# Side-chain changes in a minibinder against HisH

The target was the bacterial imidazole glycerol phosphate synthase subunit HisH: MVATGTANVASVVAAFERLGARPRPVERADEVRTCERLVLPGVGAFGAAARGLVERGLFEPLRERIASGGRTLAICVGMQLLFEGSEESPDATGLGILPGRLERFDDALEVPQMGWNRMEAAPGCRWLETGWVYFANSFRRAAEPGPLDEPLSRGAHAEYGGRFLAGCEWNECLACQFHPELSGAVGRRILARWWEE

The starting design was an 80-residue minibinder: DDEEKELLKQFIKILKDIYELFKELIENGENLTPEEIDIKLVSMFNEKMYDVLDDDDDEFWEIARFYAQDFMKALLKKYA

A model of the two together, with the target as the first chain:
Amino acid sequence: MVATGTANVASVVAAFERLGARPRPVERADEVRTCERLVLPGVGAFGAAARGLVERGLFEPLRERIASGGRTLAICVGMQLLFEGSEESPDATGLGILPGRLERFDDALEVPQMGWNRMEAAPGCRWLETGWVYFANSFRRAAEPGPLDEPLSRGAHAEYGGRFLAGCEWNECLACQFHPELSGAVGRRILARWWEE
Amino acid sequence: DDEEKELLKQFIKILKDIYELFKELIENGENLTPEEIDIKLVSMFNEKMYDVLDDDDDEFWEIARFYAQDFMKALLKKYA
Repeated sequence: MVATGTANVASVVAAFERLGARPRPVERADEVRTCERLVLPGVGAFGAAARGLVERGLFEPLRERIASGGRTLAICVGMQLLFEGSEESPDATGLGILPGRLERFDDALEVPQMGWNRMEAAPGCRWLETGWVYFANSFRRAAEPGPLDEPLSRGAHAEYGGRFLAGCEWNECLACQFHPELSGAVGRRILARWWEE
Repeated sequence: DDEEKELLKQFIKILKDIYELFKELIENGENLTPEEIDIKLVSMFNEKMYDVLDDDDDEFWEIARFYAQDFMKALLKKYA
């Protein structure tokens, strides 16, 4: 696990401990490349998170792992880092594994989105399921206009002033804009499936 | 029906614990944003609900979540 030391990380650790895991921080590139299951939790701003990975020598190892299909879970800012960039930090570059950029919700809405919202998972999802999950984000991958390309079309979507990508899955990777560690039974089932399957 | 009354008592206690945490965060948590406060309240709610319910009790969880969300939103509006 690539830890930041926030309360959000503690909730992720607790969730996996309930599943029988012993999560530990990952600090070296060789650990990123070789660990069986990797979790990328994220807190803070997009740019600070991206720069932190570069400074720790983990940016390229993570990009390589995920691009090659290494079992990986990305949560909130961790999911956002998989994209090309973000309006939150225009000068920062994401891992570029997934197409598009994060965009801020319209100012006419309450921003950040804070609370539970219903996401709808596409048929055939391996880990994601339809249900109410907890969001705390100001930026998201918009899913309008038109359908998104794979793998994003095979994910889960929600609405908050417009349709957006709540999560997606491909190969051995799962990315969640929501916080499965804070989302009750739905979140726990998603984590359990990803952990065990 | 006695089982429902016991669950309601436990839920009300959880809400009371959340209120006490909220007061502590307001008094002692300098520089926390409303988002950071909300995440801490939700984290406590989630943890305490796991102590009370089996994960298979989705119906009660959804009802509890709905009311807890309204409760926490009211607390945050009072703070702002």

The site on the target comprised a strand surface bearing Met114, Trp116, Trp132, Tyr134 and Ala136, a loop running from His179 to Gly184, and helices presenting Arg18, Arg188 and Arg189. The binder faced it with helix 2, helix 3 and the loop between them. All structures and outcomes described here were computed, and none was measured. Each mutant was made from the best design so far and compared with it. Residues belong to the binder unless assigned to the target.

## Helix 2 and the loop facing the target arginines

In models of the complex, the mutant combining tyrosine 50 to asparagine with glutamate 62 to serine bound less favorably than the starting design. Tyr50, on helix 2, had rested against target Arg18 and Arg188 and hydrogen-bonded to the backbone of target Gly184, whereas Asn50 only grazed target Arg188. On helix 3, Ser62 lost a marginal contact with target Trp132. Removal of the ring seemed the likelier cause, although this mutant did not separate the two.

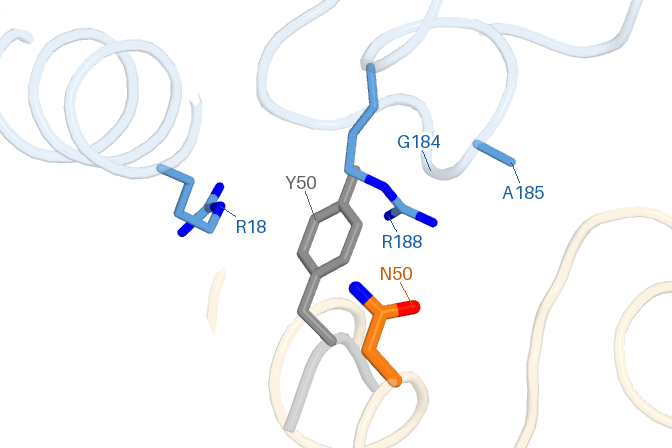
Tyrosine 50 to asparagine, with the old side chain in gray, the new one in orange, and target Arg18, Gly184, Ala185 and Arg188 in blue. Throughout, dashed lines are the polar contacts of just the one model drawn; the description keeps to bonds found in a majority of the models.

Incorporating aspartate 55 to glutamate left the predicted affinity about the same, and the starting design was retained. Asp55, in the loop, had formed a salt bridge with target Arg188, while the longer Glu55 made no lasting target contact. The bridge therefore appeared dispensable.

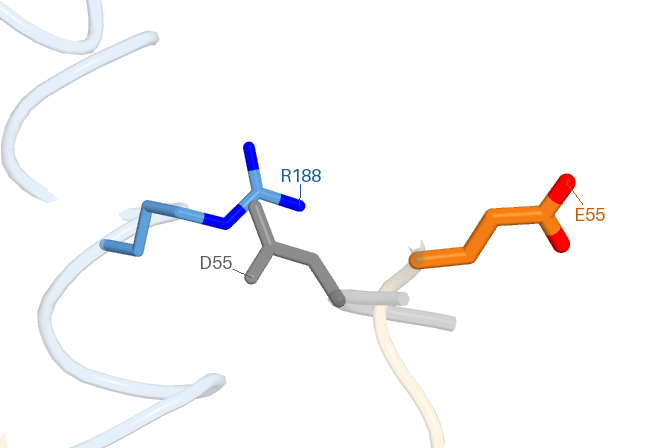
Aspartate 55 to glutamate, with target Arg188.

Changing tyrosine 50 to lysine rendered the modelled binder less sticky toward the target. The mutant could not be placed with confidence, so its contacts were uncertain. Plausibly, a positive side chain was a poor substitute for an aromatic ring lying against two target arginines.

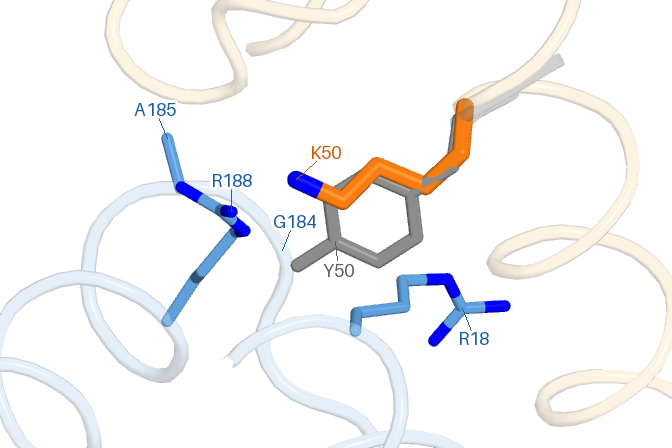
Tyrosine 50 to lysine, laid onto the earlier design's pose, with target Arg18, Gly184, Ala185 and Arg188.

Tyrosine 50 to alanine was evaluated with aspartate 55 to glutamate, and the result was predicted to be a looser binder. Ala50 had no stable contact with the target, while Glu55 this time kept the salt bridge to target Arg188. Because the glutamate had been neutral alone, the missing tyrosine probably accounted for the decline.

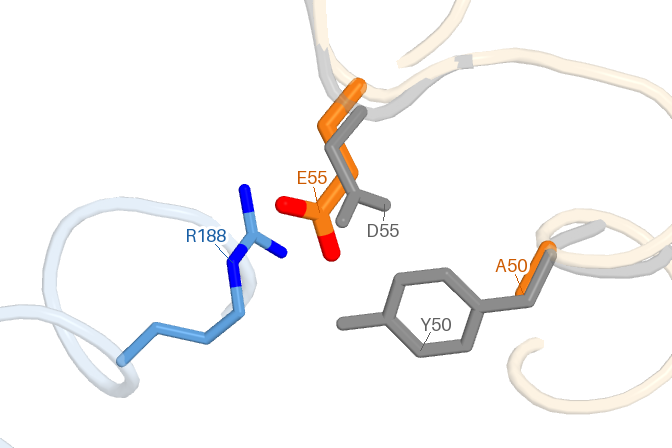
Aspartate 55 to glutamate and tyrosine 50 to alanine, with the old binder laid onto the new pose and target Arg188 drawn.

## Helix 2 against the target strands

The computed interaction was essentially unaffected by aspartate 38 to histidine together with aspartate 51 to lysine, and neither was kept. His38 preserved the contact with target Met114 and the hydrogen bond to target Tyr134, and also packed against that tyrosine. Position 51, farther along helix 2, engaged the target with neither side chain.

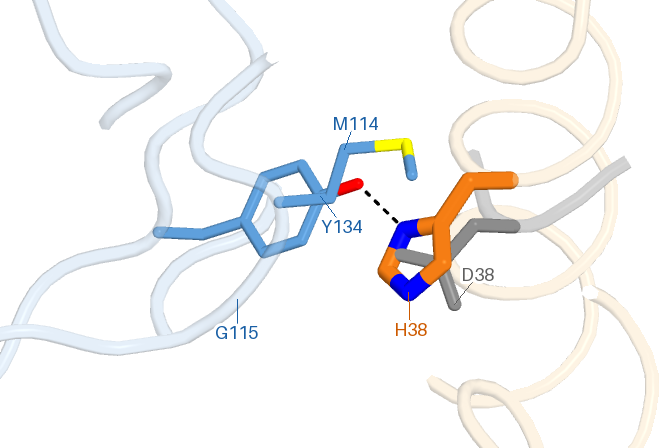
Aspartate 38 to histidine, with target Met114, Gly115 and Tyr134.

Isoleucine 39 to leucine, paired with glutamate 47 to lysine, was expected to weaken the complex. Ile39 had lain against target Tyr134 and Ala136, but Leu39 reached only the alanine. Lys47 gave up the salt bridge to target Arg18 and put a like charge in that region. Either helix 2 mutation could have been responsible.

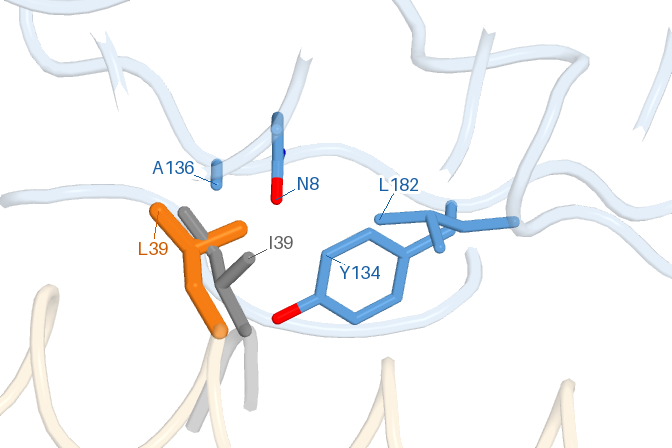
Isoleucine 39 to leucine, with target Asn8, Tyr134, Ala136 and Leu182.

In the modelled complex, the valine 42 to alanine mutant bound more favorably, and it became the best design so far. Ala42 touched target Trp116 and Tyr134 just as valine had, and the backbone at Asp38 and Ile39 gained hydrogen bonds to target Tyr134. The smaller side chain may have let helix 2 settle closer to these rings, and alanine also suits a helix better than the branched valine does.

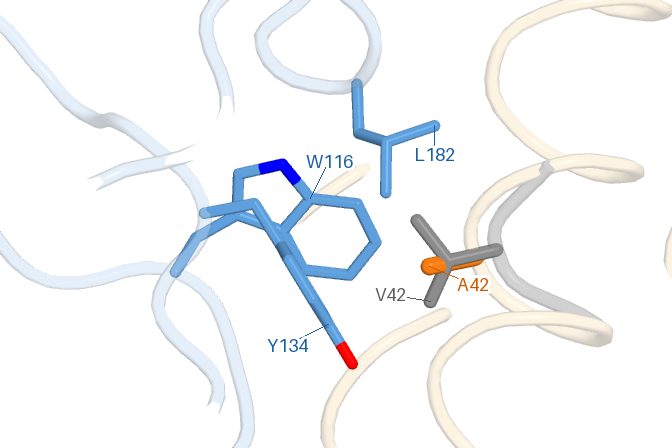
Valine 42 to alanine, with target Trp116, Tyr134 and Leu182.

Incorporating isoleucine 39 to methionine boosted the predicted affinity, and it was carried forward with Ala42. Met39 retained the packing against target Tyr134 and Ala136 and extended to target Asn8, Val43 and His179. Its long, flexible side chain apparently filled space that isoleucine could not reach, which was also consistent with the limited contact made by leucine.

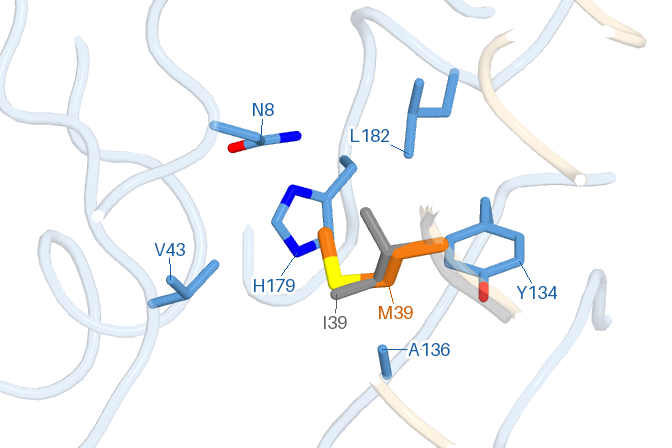
Isoleucine 39 to methionine, with target Asn8, Val43, Tyr134, Ala136, His179 and Leu182.

## Contacts with the target backbone and nearby side chains

Glutamine 69 to phenylalanine made the binder far less sticky in the prediction. Gln69, on helix 3, had lain against target Gly115 and Trp116 and hydrogen-bonded to the tryptophan's backbone. Phe69 kept the packing but could not form that bond. Ala42 also lost contact with target Trp116, and Glu62 with target Trp132, suggesting that the bulky ring disturbed the surrounding fit.

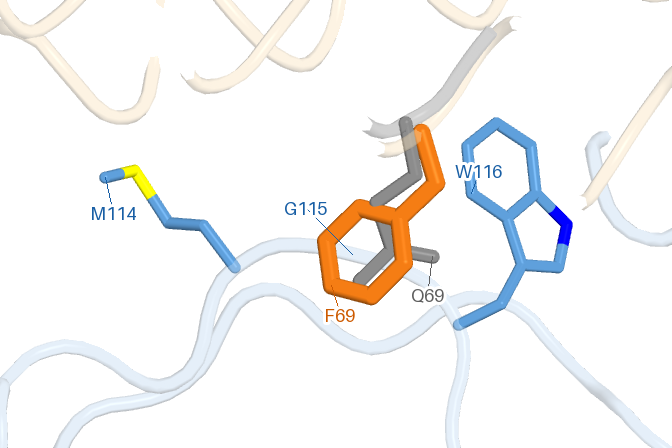
Glutamine 69 to phenylalanine, with target Met114, Gly115 and Trp116.

When asparagine 46 to leucine was evaluated, the computed result was a looser binder than the best design so far. Asn46, on helix 2, had hydrogen-bonded to the backbone of target Glu181 and Gly184. Leu46 kept only the packing against target Leu182, and salt bridges elsewhere to target Arg18 and Arg188 disappeared. This target loop seemed to need a polar partner.

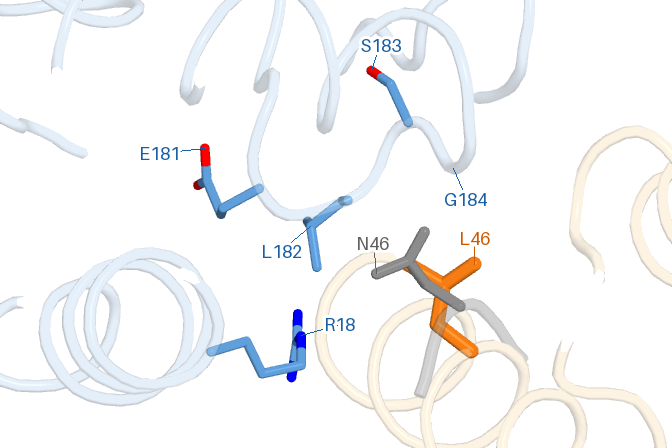
Asparagine 46 to leucine, with target Arg18 and the target loop from Glu181 to Gly184.

The predicted interaction benefited from glutamate 35 to methionine combined with asparagine 46 to aspartate, and both joined Ala42 and Met39 in the best design so far. On helix 2, Met35 added target Met114 to the glutamate's contacts with target Pro112 and Ala136, matching a nonpolar side chain to a nonpolar patch. Asp46 still touched target Leu182 and bonded to the backbone of target Gly184, though no longer to that of Glu181, and it took over the salt bridge to target Arg18 from Glu47. The gain could not be assigned to either mutation alone.

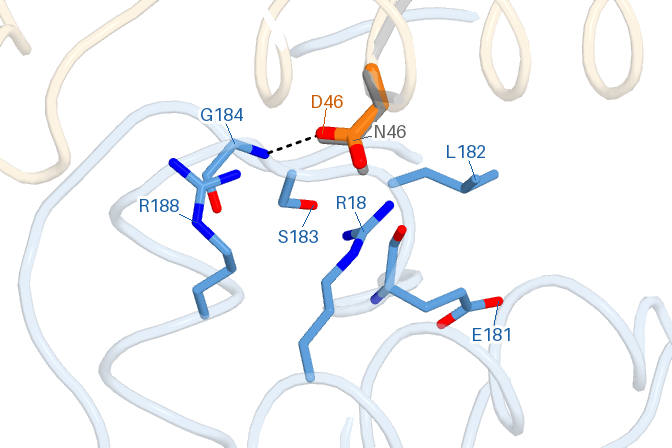
Asparagine 46 to aspartate, with target Arg18, Arg188 and the target loop from Glu181 to Gly184.

## The surface around target Arg18

Tyrosine 50 to glycine was expected to weaken the complex. In this background Tyr50 lay against target Arg18 and Arg188 without its earlier hydrogen bond, and Gly50 scarcely reached target Arg188. The ring's packing thus appeared valuable in itself, although glycine may also have destabilized helix 2.

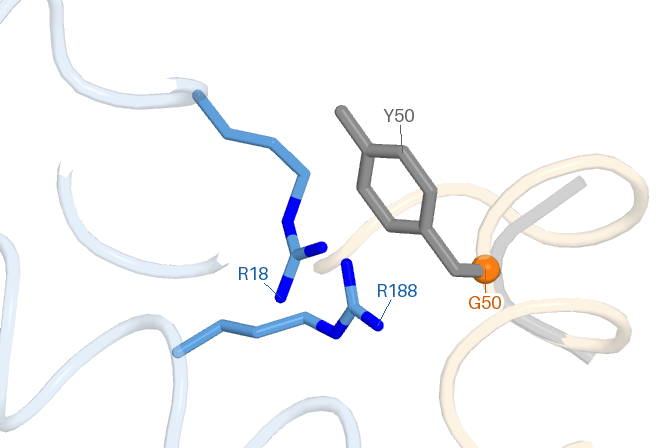
Tyrosine 50 to glycine, with target Arg18 and Arg188.

In models of the complex, the glutamate 47 to aspartate mutant bound about as favorably as the best design so far and was not adopted. Glu47 by then only brushed target Arg18, whereas Asp47 formed a salt bridge with it. With Asp46 already paired to that arginine, another acidic partner may have had little to add.

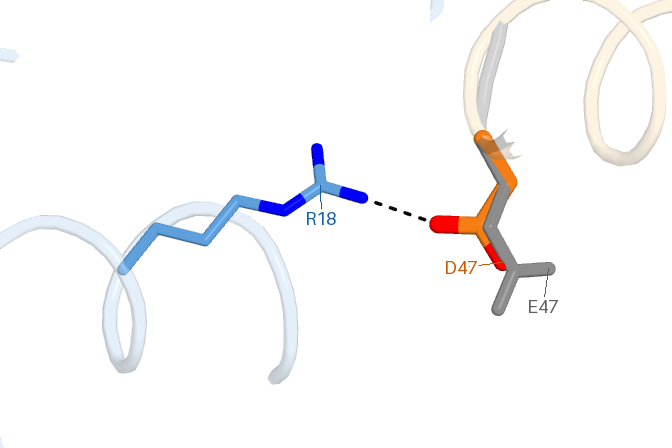
Glutamate 47 to aspartate, with target Arg18.

## The region around target Met114

Incorporating aspartate 38 to histidine and methionine 72 to leucine did not appreciably alter the predicted affinity, and both were set aside. His38 again kept the aspartate's contacts and added packing against target Tyr134. On helix 3, Leu72 rested against target Trp116 as methionine had. Each replacement seemed able to fill the original role.

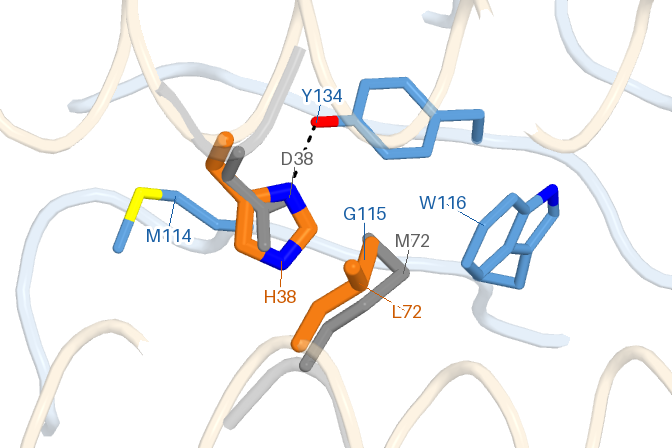
Aspartate 38 to histidine and methionine 72 to leucine, with target Met114, Gly115, Trp116 and Tyr134.

Methionine 35 to glutamine left the modelled binder about as sticky as before, so methionine stayed. Gln35 still touched target Pro112 and Ala136, but exchanged the contact with target Met114 for a hydrogen bond to the backbone of target Ala136. The new bond may have offset the lost packing.

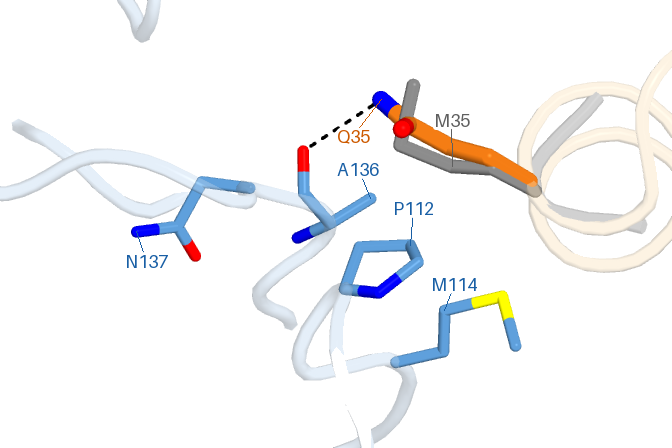
Methionine 35 to glutamine, with target Pro112, Met114, Ala136 and Asn137.

Aspartate 38 to histidine was also evaluated with aspartate 54 to glycine, and the mutant was predicted to bind about as tightly as the best design so far, which was retained. His38 met target Met114 and Tyr134 as before. In the loop, Asp54 had made no persistent target contact, while the Gly54 backbone hydrogen-bonded to target Arg188. These added contacts brought no evident advantage.

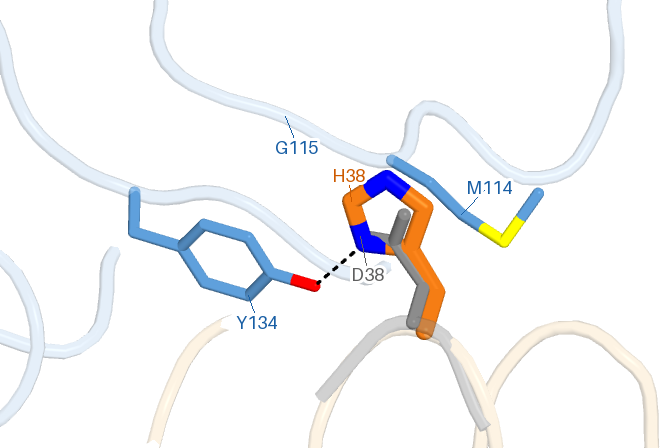
Aspartate 38 to histidine, shown with target Met114, Gly115 and Tyr134.

## The target tryptophans

The computed interaction was largely unaffected by arginine 65 to isoleucine, and the arginine was kept. Both side chains packed from helix 3 against target Trp116 and Trp132. This suggested that the position contributed through its packing and did not require a positive charge.

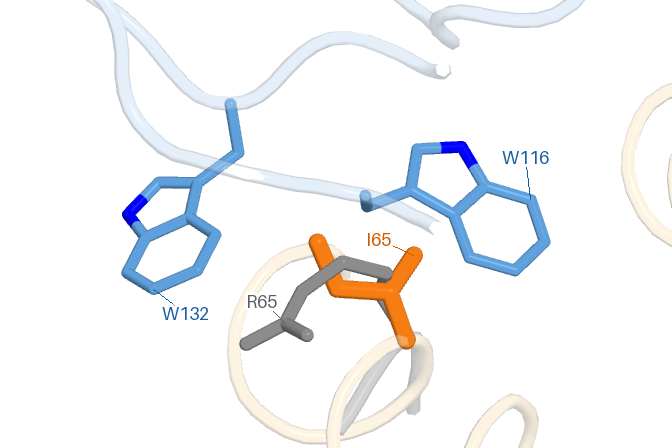
Arginine 65 to isoleucine, with target Trp116 and Trp132.

Phenylalanine 45 to asparagine, together with arginine 65 to glutamine, was expected to weaken the complex greatly. Phe45, on helix 2, had packed against target Trp116, which Asn45 hardly touched. Gln65 stayed against that tryptophan but lost target Trp132. Ala42 also parted from target Trp116, and Asp58 lost its salt bridge to target Arg189. Reduced cover over the tryptophans was a likely cause, but the share of each mutation was unresolved.

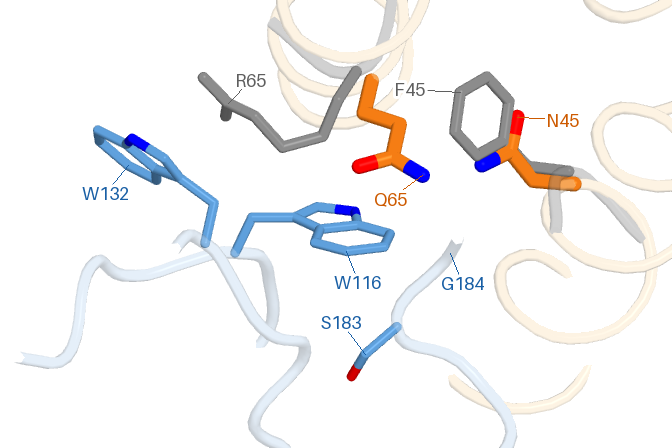
Arginine 65 to glutamine and phenylalanine 45 to asparagine, with target Trp116, Trp132, Ser183 and Gly184.

## The whole interface

The best design overall carried glutamate 35 to methionine, isoleucine 39 to methionine, valine 42 to alanine and asparagine 46 to aspartate, all on helix 2. It was predicted to bind far better than the starting design, and its interface was modelled with confidence.

Its sequence was: DDEEKELLKQFIKILKDIYELFKELIENGENLTPMEIDMKLASMFDEKMYDVLDDDDDEFWEIARFYAQDFMKALLKKYA

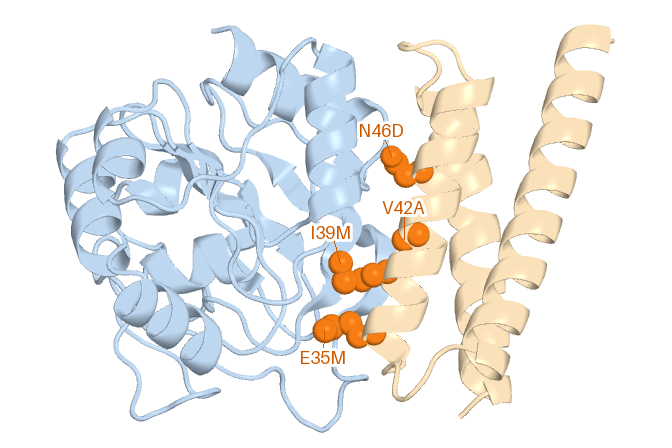
The final complex, with the target in pale blue, the binder in pale orange and the side chains that differ from the start as orange spheres.

Against the target strands, the predictions favored a long, flexible nonpolar side chain at binder position 39 and a small one at 42. They also favored keeping the target tryptophans covered, with Phe45 and either arginine or isoleucine at 65, alongside a hydrogen-bonding glutamine at 69. Near the target loop and arginines, they favored tyrosine at 50 and a polar residue at 46, where aspartate could engage both the backbone of target Gly184 and target Arg18. Methionine and glutamine served about equally at 35, as did aspartate and histidine at 38, and added polar contacts from 47 or 54 offered little.

The predictions argued against replacing Tyr50 with a smaller or positively charged residue, and against nonpolar replacements for the side chains at 46 and 69 that bonded to the target backbone. They also disfavored two combinations: leucine at 39 with lysine at 47, and polar amides at both 45 and 65.